A three-helix minibinder against SecA

The starting design was a 66-residue, three-helix minibinder that laid its second and third helices against a face of helices and strands on the preprotein translocase subunit SecA from Bacteroidota. All structures and effects on binding described here were predicted from computer-built interfaces, and none was measured.

Target sequence, possibly a single domain: MLENSCYCCSGKAFEICCQPFLRGNRTPLIPEELMRSRYTAYVLANVDYLLETTLPSKRELYSRREIERWAKNSHWQKLEIIETEENIVMFKAYYRDKKLRPFVHYERSVFEQQEGKWYYADGTIIE

Starting design: MSERNKRRAERIFRRLLRERGASGSIPVPAMYGILIDELGDDPDFAEIVAEVERLQREYVAAVRAQ

Predicted complex (target, then binder):
């Protein structure tokens, strides 16, 4: 059943795609799964999940307010995975701002595994 | 892009570096949070965001070239 297709645009139902990760029932096994769940967390403004999945040594660089501000001030439209390679995911996130102006966030994200769990470590904006 | 908006983007980027740049990388979610905080509904929002993104790419490239 796909009536509640996952926000991450995987084509799977939310309940068997990102929801188990967001609820803590499953842990992402590869960077792409983590990336998809983090995108869904932005759509849902789930700041706790975004901080919990950020590399622990880098969490202090982020404020909850800044993450929430981007998540809530964006109308997230689509996630497109461009390329995955080892610990790298390149993706496009399509969104509109409050004035409905369209943006494409194109990012090369680096993930690191610590104690068997994948974490978001770094990102570079691609032109 | 106007020189005024270029200077605005530069000021925002320097704030980002001062507040978040300690690790030699720039946290992407913080960048957009700060941009929204500084600019709000500014009609030049998209133009200034693009310039801050360009500065971030230059910064990352410079750090990696070491």
């Amino acid at each position: 059943m796909l009536e509640n297709s996952c926000y991450c645009c995987s084509g799977k139902a939310f309940e068997i795609c990102c929801q188990p990760f967001l609820r803590g029932n499953r842990t992402p096994l590869i960077p792409e799964e983590l990336m998809r769940s983090r995108y869904t967390a932005y759509v849902l403004a789930n700041v706790d999940y975004l901080l919990e999945t950020t590399l622990p040594s880098k969490r202090e660089l982020y404020s909850r307010r800044e993450i929430e501000r981007w998540a809530k001030n964006s109308h997230w439209q689509k996630l497109e995975i461009i390329e995955t390679e080892e610990n790298i995911v390149m993706f496009k996130a399509y969104y509109r701002d409050k004035k409905l102006r369209p943006f494409v966030h194109y990012e090369r994200s680096v993930f690191e595994q610590q104690e068997g769990k994948w974490y978001y470590a770094d990102g570079t904006i691609i032109e | 892009m106007s020189e005024r908006n270029k200077r605005r983007a530069e000021r925002i980027f320097r704030r980002l570096l001062r507040e978040r740049g300690a690790s030699g990388s720039i946290p992407v979610p913080a960048m957009y949070g700060i941009l929204i905080d500084e600019l709000g509904d500014d009609p030049d929002f998209a133009e200034i965001v693009a310039e801050v993104e360009r500065l971030q790419r230059e910064y990352v490239a410079a750090v990696r070239a070491q």

At the centre, binder Val28, Tyr32 and Ile36 gathered around target Trp70. To one side, binder Pro27 and Pro29 met target Tyr62, and binder Arg20 and Asp37 formed salt bridges with target Glu66 and Arg69. To the other, the third helix crossed target Phe103 and Ile125.

The first round tried I36Q/P43W. Ile36, in the second helix, lay against target Arg69, Trp70 and Asn73, while Pro43, in a loop, grazed target Arg101. Predicted affinity was lower, and the changes were dropped. The glutamine lost touch with Trp70 and the tryptophan gained no real contact, so hydrophobic packing was probably given up for little return.

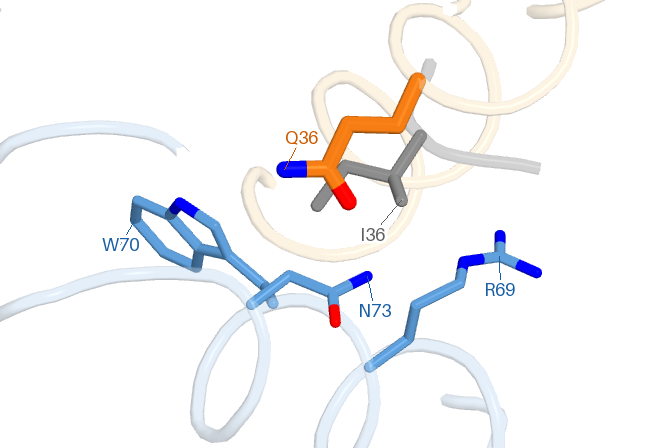
I36Q beside target Arg69, Trp70 and Asn73, with the old side chain gray, the new one orange and target residues blue. In every panel, a dashed line is a polar contact in that particular model; the text goes by what most predictions agree on, which may be fewer bonds.

Next came G33Q/R57Y. Gly33, in the second helix, sat close to target Glu66, Arg69 and Trp70. Arg57, in the third, rested on target Ile125 and paired with Glu127. By the model, this variant was far less likely to bind, and it had no reliable pose. Crowding at the glycine site or loss of the salt bridge could have been responsible.

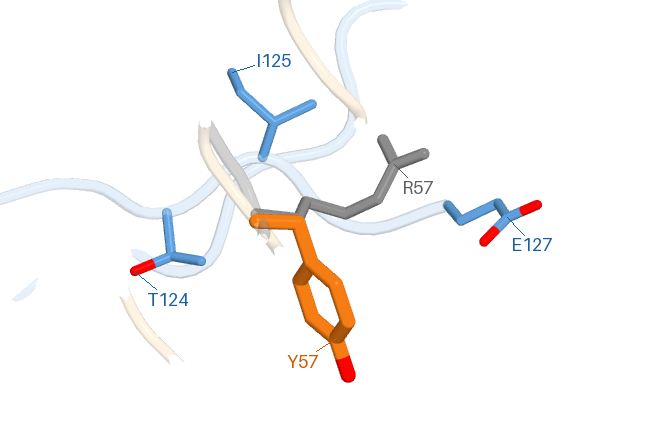
R57Y on the earlier design's pose, with target Thr124, Ile125 and Glu127.

Y32L/G33H replaced the same glycine and its neighbour Tyr32, which touched target Trp70 and Ile125 and hydrogen-bonded to His105. Predicted affinity fell steeply, and the binder could not be placed with confidence. Removing a ring from one site and squeezing one into the next may both have hurt.

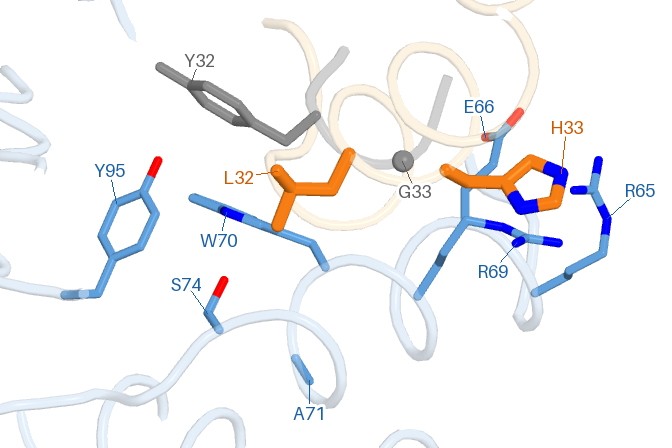
Y32L/G33H on the earlier pose, near target Glu66, Arg69 and Trp70.

Y32F/R57F removed the hydroxyl that bonded to target His105 and the charge that paired with target Glu127. The model rated binding much less likely and found no convincing arrangement. Keeping an aromatic ring at binder position 32 was not enough in this combination.

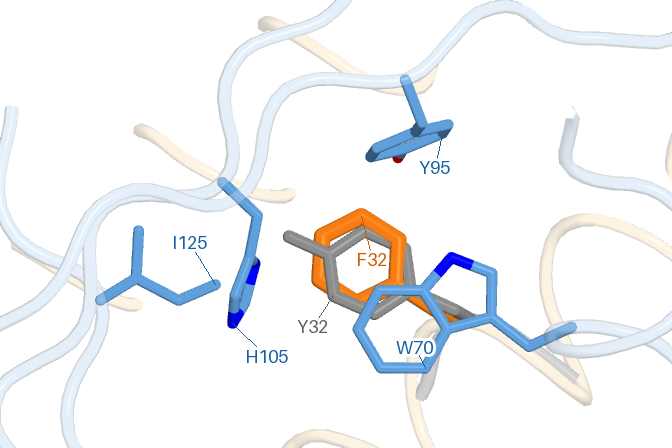
Y32F among target Trp70, Tyr95, His105 and Ile125.

The fifth round made Y32H alone, altering the side chain that spanned target Trp70, His105 and Ile125. Predicted affinity was essentially unchanged, and the starting design stayed. Histidine kept only the Trp70 contact, while binder Val28 now reached His105. The tyrosine's hydrogen bond therefore seemed dispensable, at least with a ring still against Trp70.

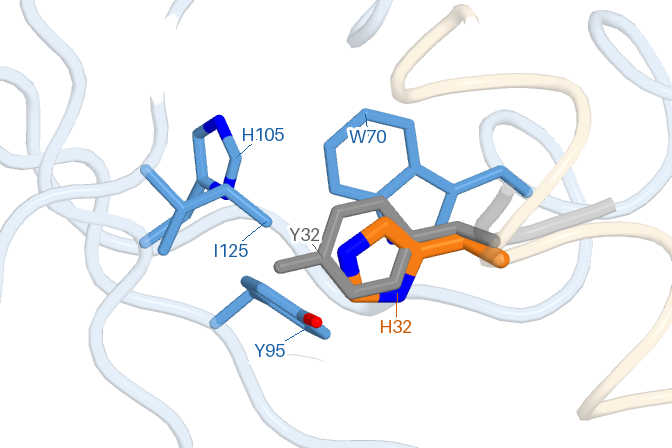
Y32H with target Trp70, Tyr95, His105 and Ile125.

A30D changed an alanine near the start of the second helix that only brushed target Leu61 and Glu66. Predicted affinity was higher, making this the best design so far. The aspartate fitted against target Tyr62, Ser63 and Glu66 and hydrogen-bonded to the Ser63 backbone. A short carboxylate is well suited to accepting a bond from an exposed backbone amide, which probably outweighed the nearby negative charge of Glu66.

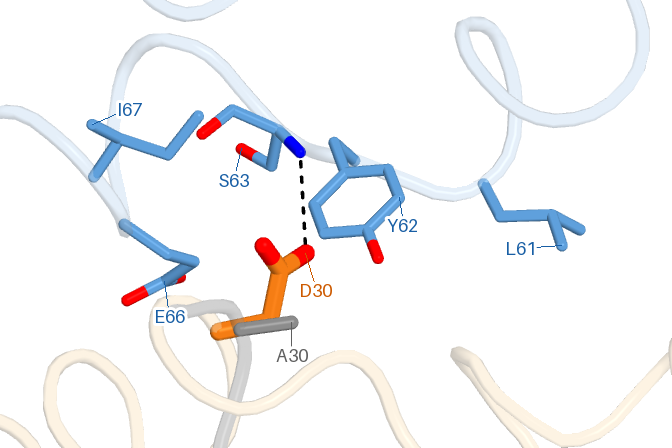
A30D beside target Tyr62, Ser63 and Glu66.

With Asp30 carried forward, the next round tried P29R/Q56I. Pro29 now nestled among target Tyr42, Tyr62, Ile67 and Trp70, whereas Gln56, in the third helix, skimmed target Ile125. The variant was far less likely to bind, by the model, and lacked a dependable pose. A long, charged side chain plausibly suited that hydrophobic pocket poorly, though the changes were not separated.

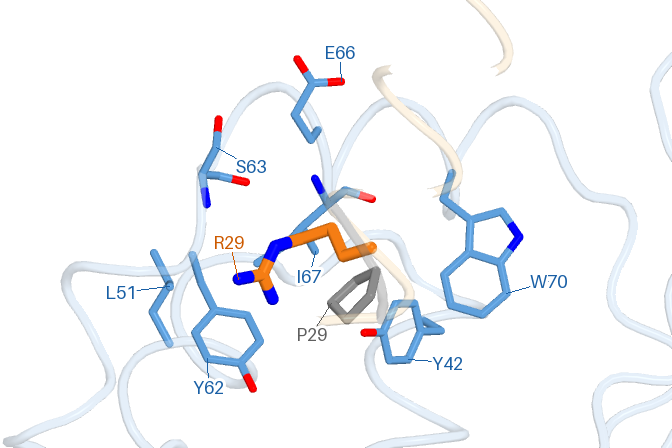
P29R on the earlier pose, amid target Tyr42, Tyr62, Ile67 and Trp70.

Y32Q/F45M exchanged the tyrosine on target Trp70 and the third-helix phenylalanine on target Arg101 and Phe103. A large drop in predicted affinity followed, with no trustworthy placement. Flexible chains may have been poor substitutes for flat rings at these aromatic patches.

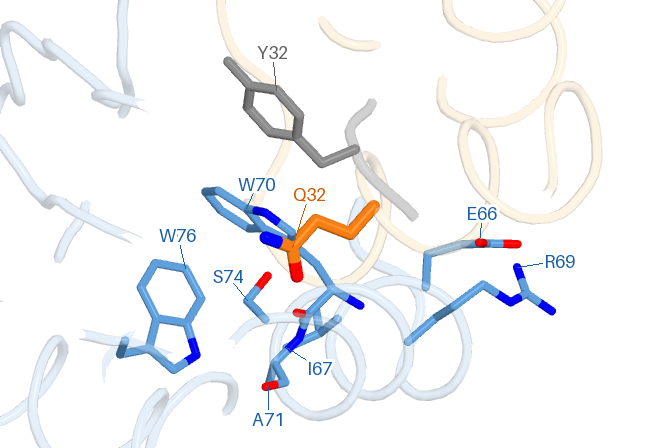
Y32Q on the earlier pose, near target Ile67, Arg69 and Trp70.

D37E/F45N lengthened the acid paired with target Arg69 and put a small amide in place of the ring on target Phe103. The model judged binding far less likely and settled on no clear pose. This pair shared the loss of Phe45 with the previous one, which suggested, without proving, that the ring mattered.

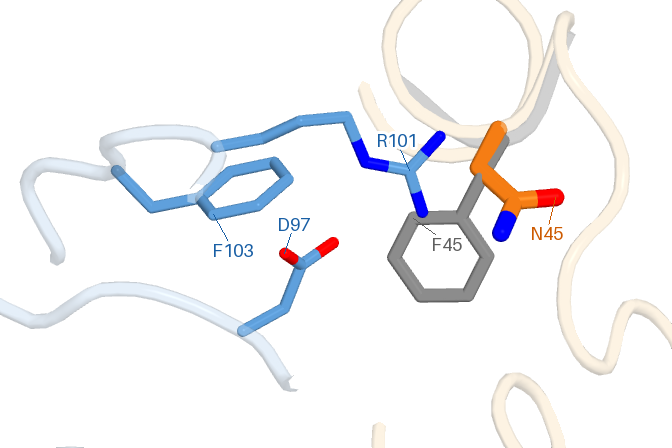
F45N on the earlier pose, with target Asp97, Arg101 and Phe103.

The tenth round, R20A/S25A, trimmed the first-helix arginine paired with target Glu66 and a loop serine lightly touching target Asp122. Predicted affinity was much lower, and the binder's position became uncertain. Loss of the salt bridge was one possible cause, and an altered loop shape another.

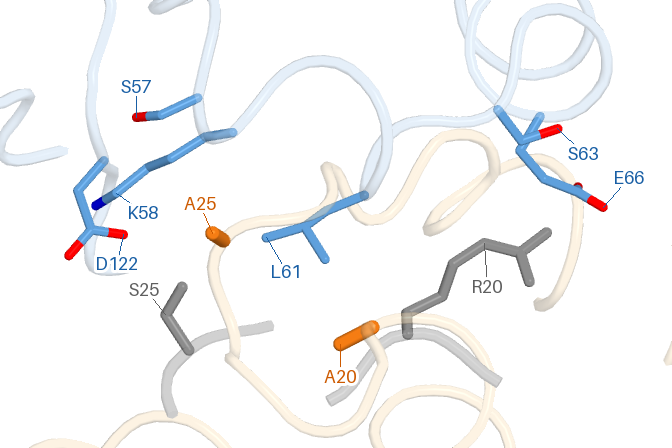
R20A/S25A on the earlier pose, with target Leu61, Glu66 and Asp122.

P29A/I34A placed two alanines in the second helix. Pro29 occupied the pocket between target Tyr42, Tyr62, Ile67 and Trp70, and Ile34 leaned on target Glu66. By the model, this variant was more likely to bind, and it became the best design so far. Ala29 still touched Ile67 and Trp70, Ala34 kept a backbone hydrogen bond to Glu66, and binder Asp37 gained a salt bridge with target Arg65 while nearing the like-charged Glu66. The reduced packing did not explain the gain, although alanine's preference for helices may have contributed.

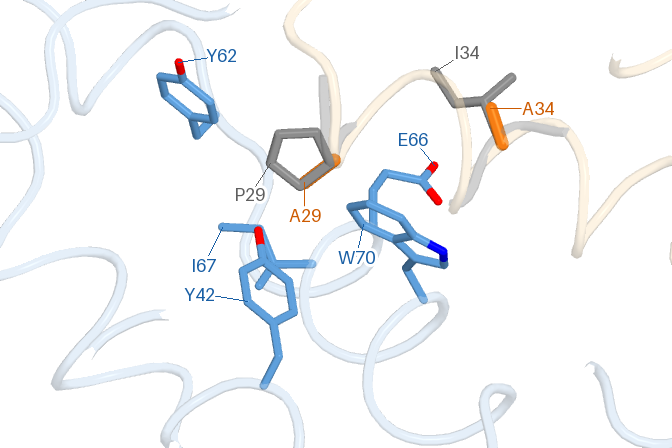
P29A/I34A beside target Tyr62, Glu66, Ile67 and Trp70.

On that background, R20H/R57K replaced the arginine paired with target Glu66 and the one lying along target Ile125, Ile126 and Glu127. Predicted affinity dropped sharply. Histidine traded the salt bridge for a hydrogen bond to the backbone of target Leu61, while lysine kept the packing and bonded to the Glu127 backbone. The missing charge pair was the most visible loss, but either change could have been at fault.

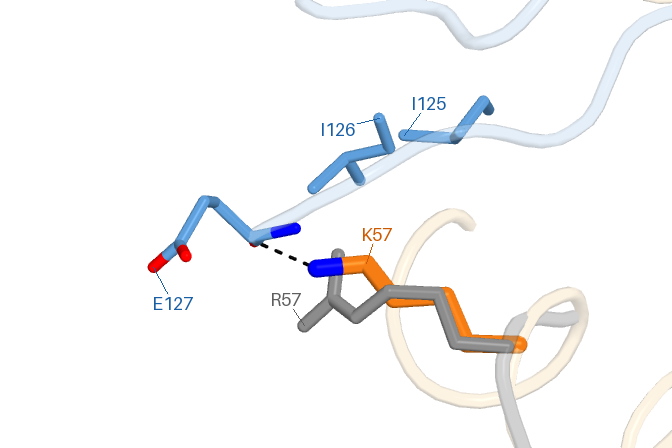
R57K along target Ile125, Ile126 and Glu127.

P43L/R57Y changed the loop proline at the edge of target Arg101 and, again, the arginine along target Ile125 to Glu127. Binding became much less likely in the model, which offered no firm pose. Each pair with an aromatic residue at binder position 57 had now fared badly, hinting that a rigid ring fitted poorly there.

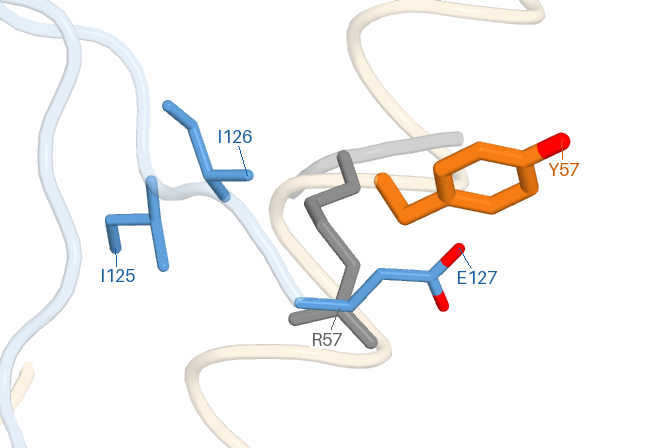
R57Y on the earlier pose, with target Ile125, Ile126 and Glu127.

D30H replaced the aspartate that touched target Tyr62, Ser63 and Glu66 and bonded to the Ser63 backbone. The result was lower predicted affinity. Histidine touched only Glu66, and binder Arg20 lost its salt bridge. This supported the idea that the site rewarded a compact hydrogen-bond acceptor more than added bulk.

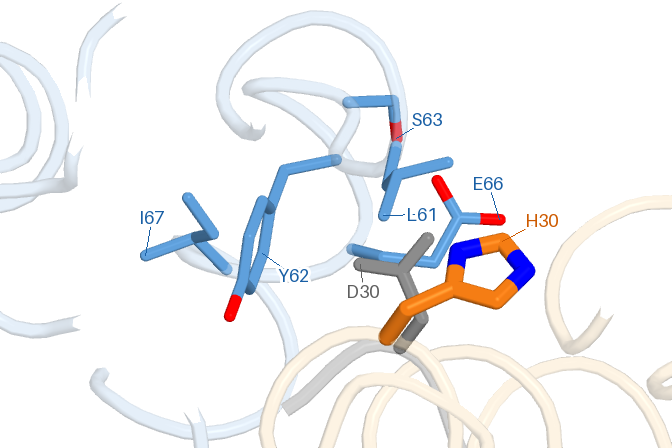
D30H beside target Tyr62, Ser63 and Glu66.

In the fifteenth round, A29Q extended the small side chain resting on target Ile67 and Trp70. The variant was less likely to bind, by the model. Glutamine hydrogen-bonded to target Arg38 and Tyr42 and touched Tyr62, Ile67 and Tyr120, but binder Pro27, Val28 and Tyr32 lost their respective contacts with target Leu61, Trp70 and Ile125. Making room for it apparently cost more in surrounding packing than the new bonds repaid.

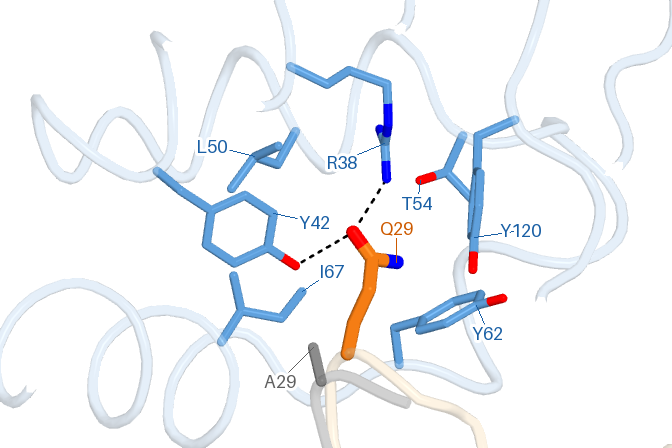
A29Q among target Arg38, Tyr42, Tyr62, Ile67 and Tyr120.

P27L/R57K altered the loop proline on target Leu61 and Tyr62, along with the arginine on target Ile125 to Glu127. Predicted affinity was far lower. Leucine kept the proline's partners, but lysine this time scarcely reached the target. Looser packing there, or a more flexible loop without proline, may have accounted for the loss.

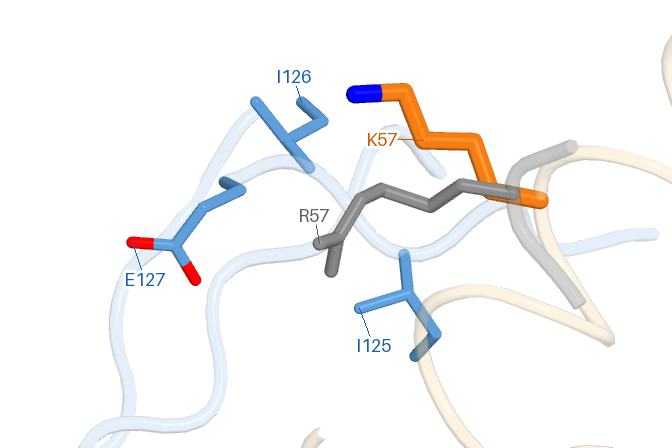
R57K with target Ile125, Ile126 and Glu127.

Y32N returned to the tyrosine spanning target Trp70, His105 and Ile125. The model found this variant less likely to bind. Asparagine retained only Trp70, and binder Met31 came away from Ile125. Histidine had earlier kept the same partner without penalty, so a ring probably covered the tryptophan better than a small amide did.

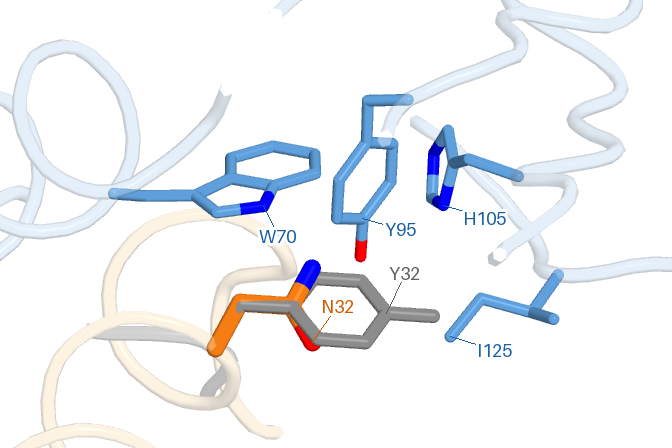
Y32N among target Trp70, Tyr95, His105 and Ile125.

Y32H/D37A changed that tyrosine together with Asp37, which formed salt bridges with target Arg65 and Arg69 but lay near target Glu66. Predicted affinity rose, and both changes entered the best design so far. His32 rested on Trp70, Ala37 touched Arg69, and binder Ser23 and Val28 picked up target Leu61 and His105, respectively. Y32H alone had been neutral in an earlier background, so D37A was the likelier contributor. Exposed salt bridges often yield little, and relief of repulsion from Glu66 may have been worth more.

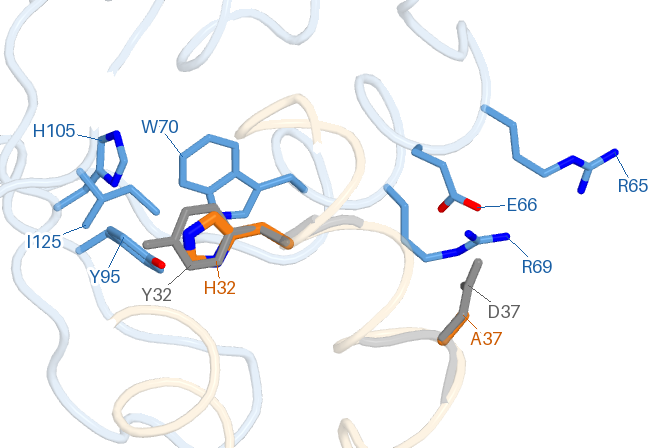
Y32H/D37A with target Arg65, Glu66, Arg69, Trp70 and His105.

R57I then replaced the arginine that lay along target Ile125, Ile126 and Glu127 and now bonded to the Glu127 backbone. Predicted affinity stayed about level, and the arginine was retained. Isoleucine still met Ile125 and Glu127, suggesting that aliphatic packing could serve here without a positive charge.

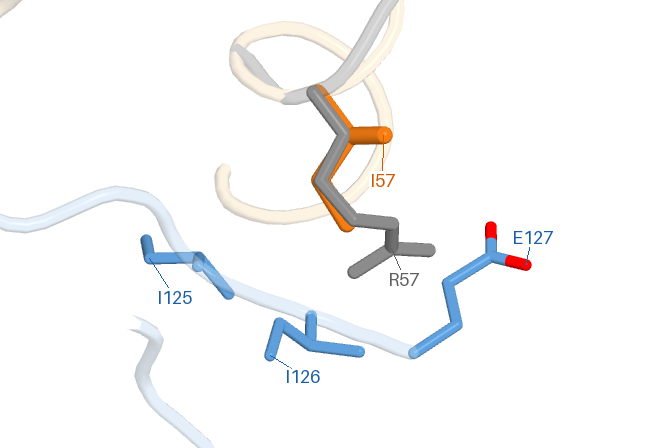
R57I along target Ile125, Ile126 and Glu127.

The best design overall carried P29A/A30D/Y32H/I34A/D37A, all in the second helix. Its interface was modelled with confidence, and its predicted affinity was far higher than that of the starting design.

Final design: MSERNKRRAERIFRRLLRERGASGSIPVADMHGALIAELGDDPDFAEIVAEVERLQREYVAAVRAQ

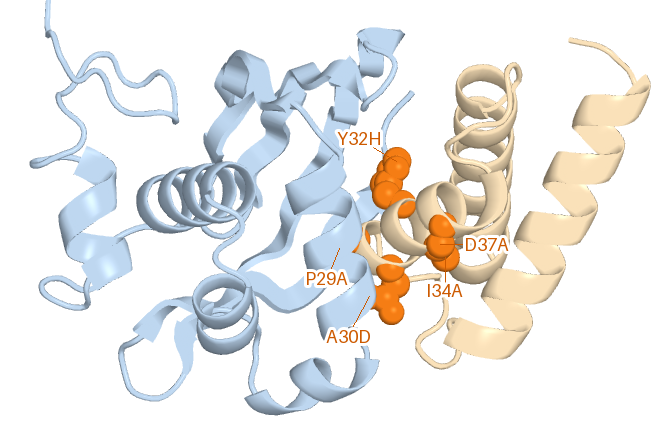
The final complex, with the target pale blue, the binder pale orange and side chains that differ from the start as orange spheres.

Taken together, the predictions favored a binder that covered target Trp70 with hydrophobic side chains at positions 28 and 36, a small one at 29, and tyrosine or histidine at 32. The clearest single gain came from aspartate at binder position 30, bonded to the backbone of target Ser63. Alanine suited binder positions 34 and 37, beside the target's mixed charges. Around this core, the favored designs kept binder Arg20 against target Glu66, Pro27 against target Leu61 and Tyr62, Phe45 against target Phe103, and glycine at 33, although the evidence for these came only from paired changes. Binder position 57 accepted arginine or isoleucine against target Ile125.

The predictions argued against long polar side chains at binder position 29, histidine at 30 and asparagine at 32. Less certainly, they disfavored bulk at 33, glutamine at 36, and lysine or an aromatic ring at 57. New hydrogen bonds appeared worthwhile only when the packing around target Trp70 stayed intact.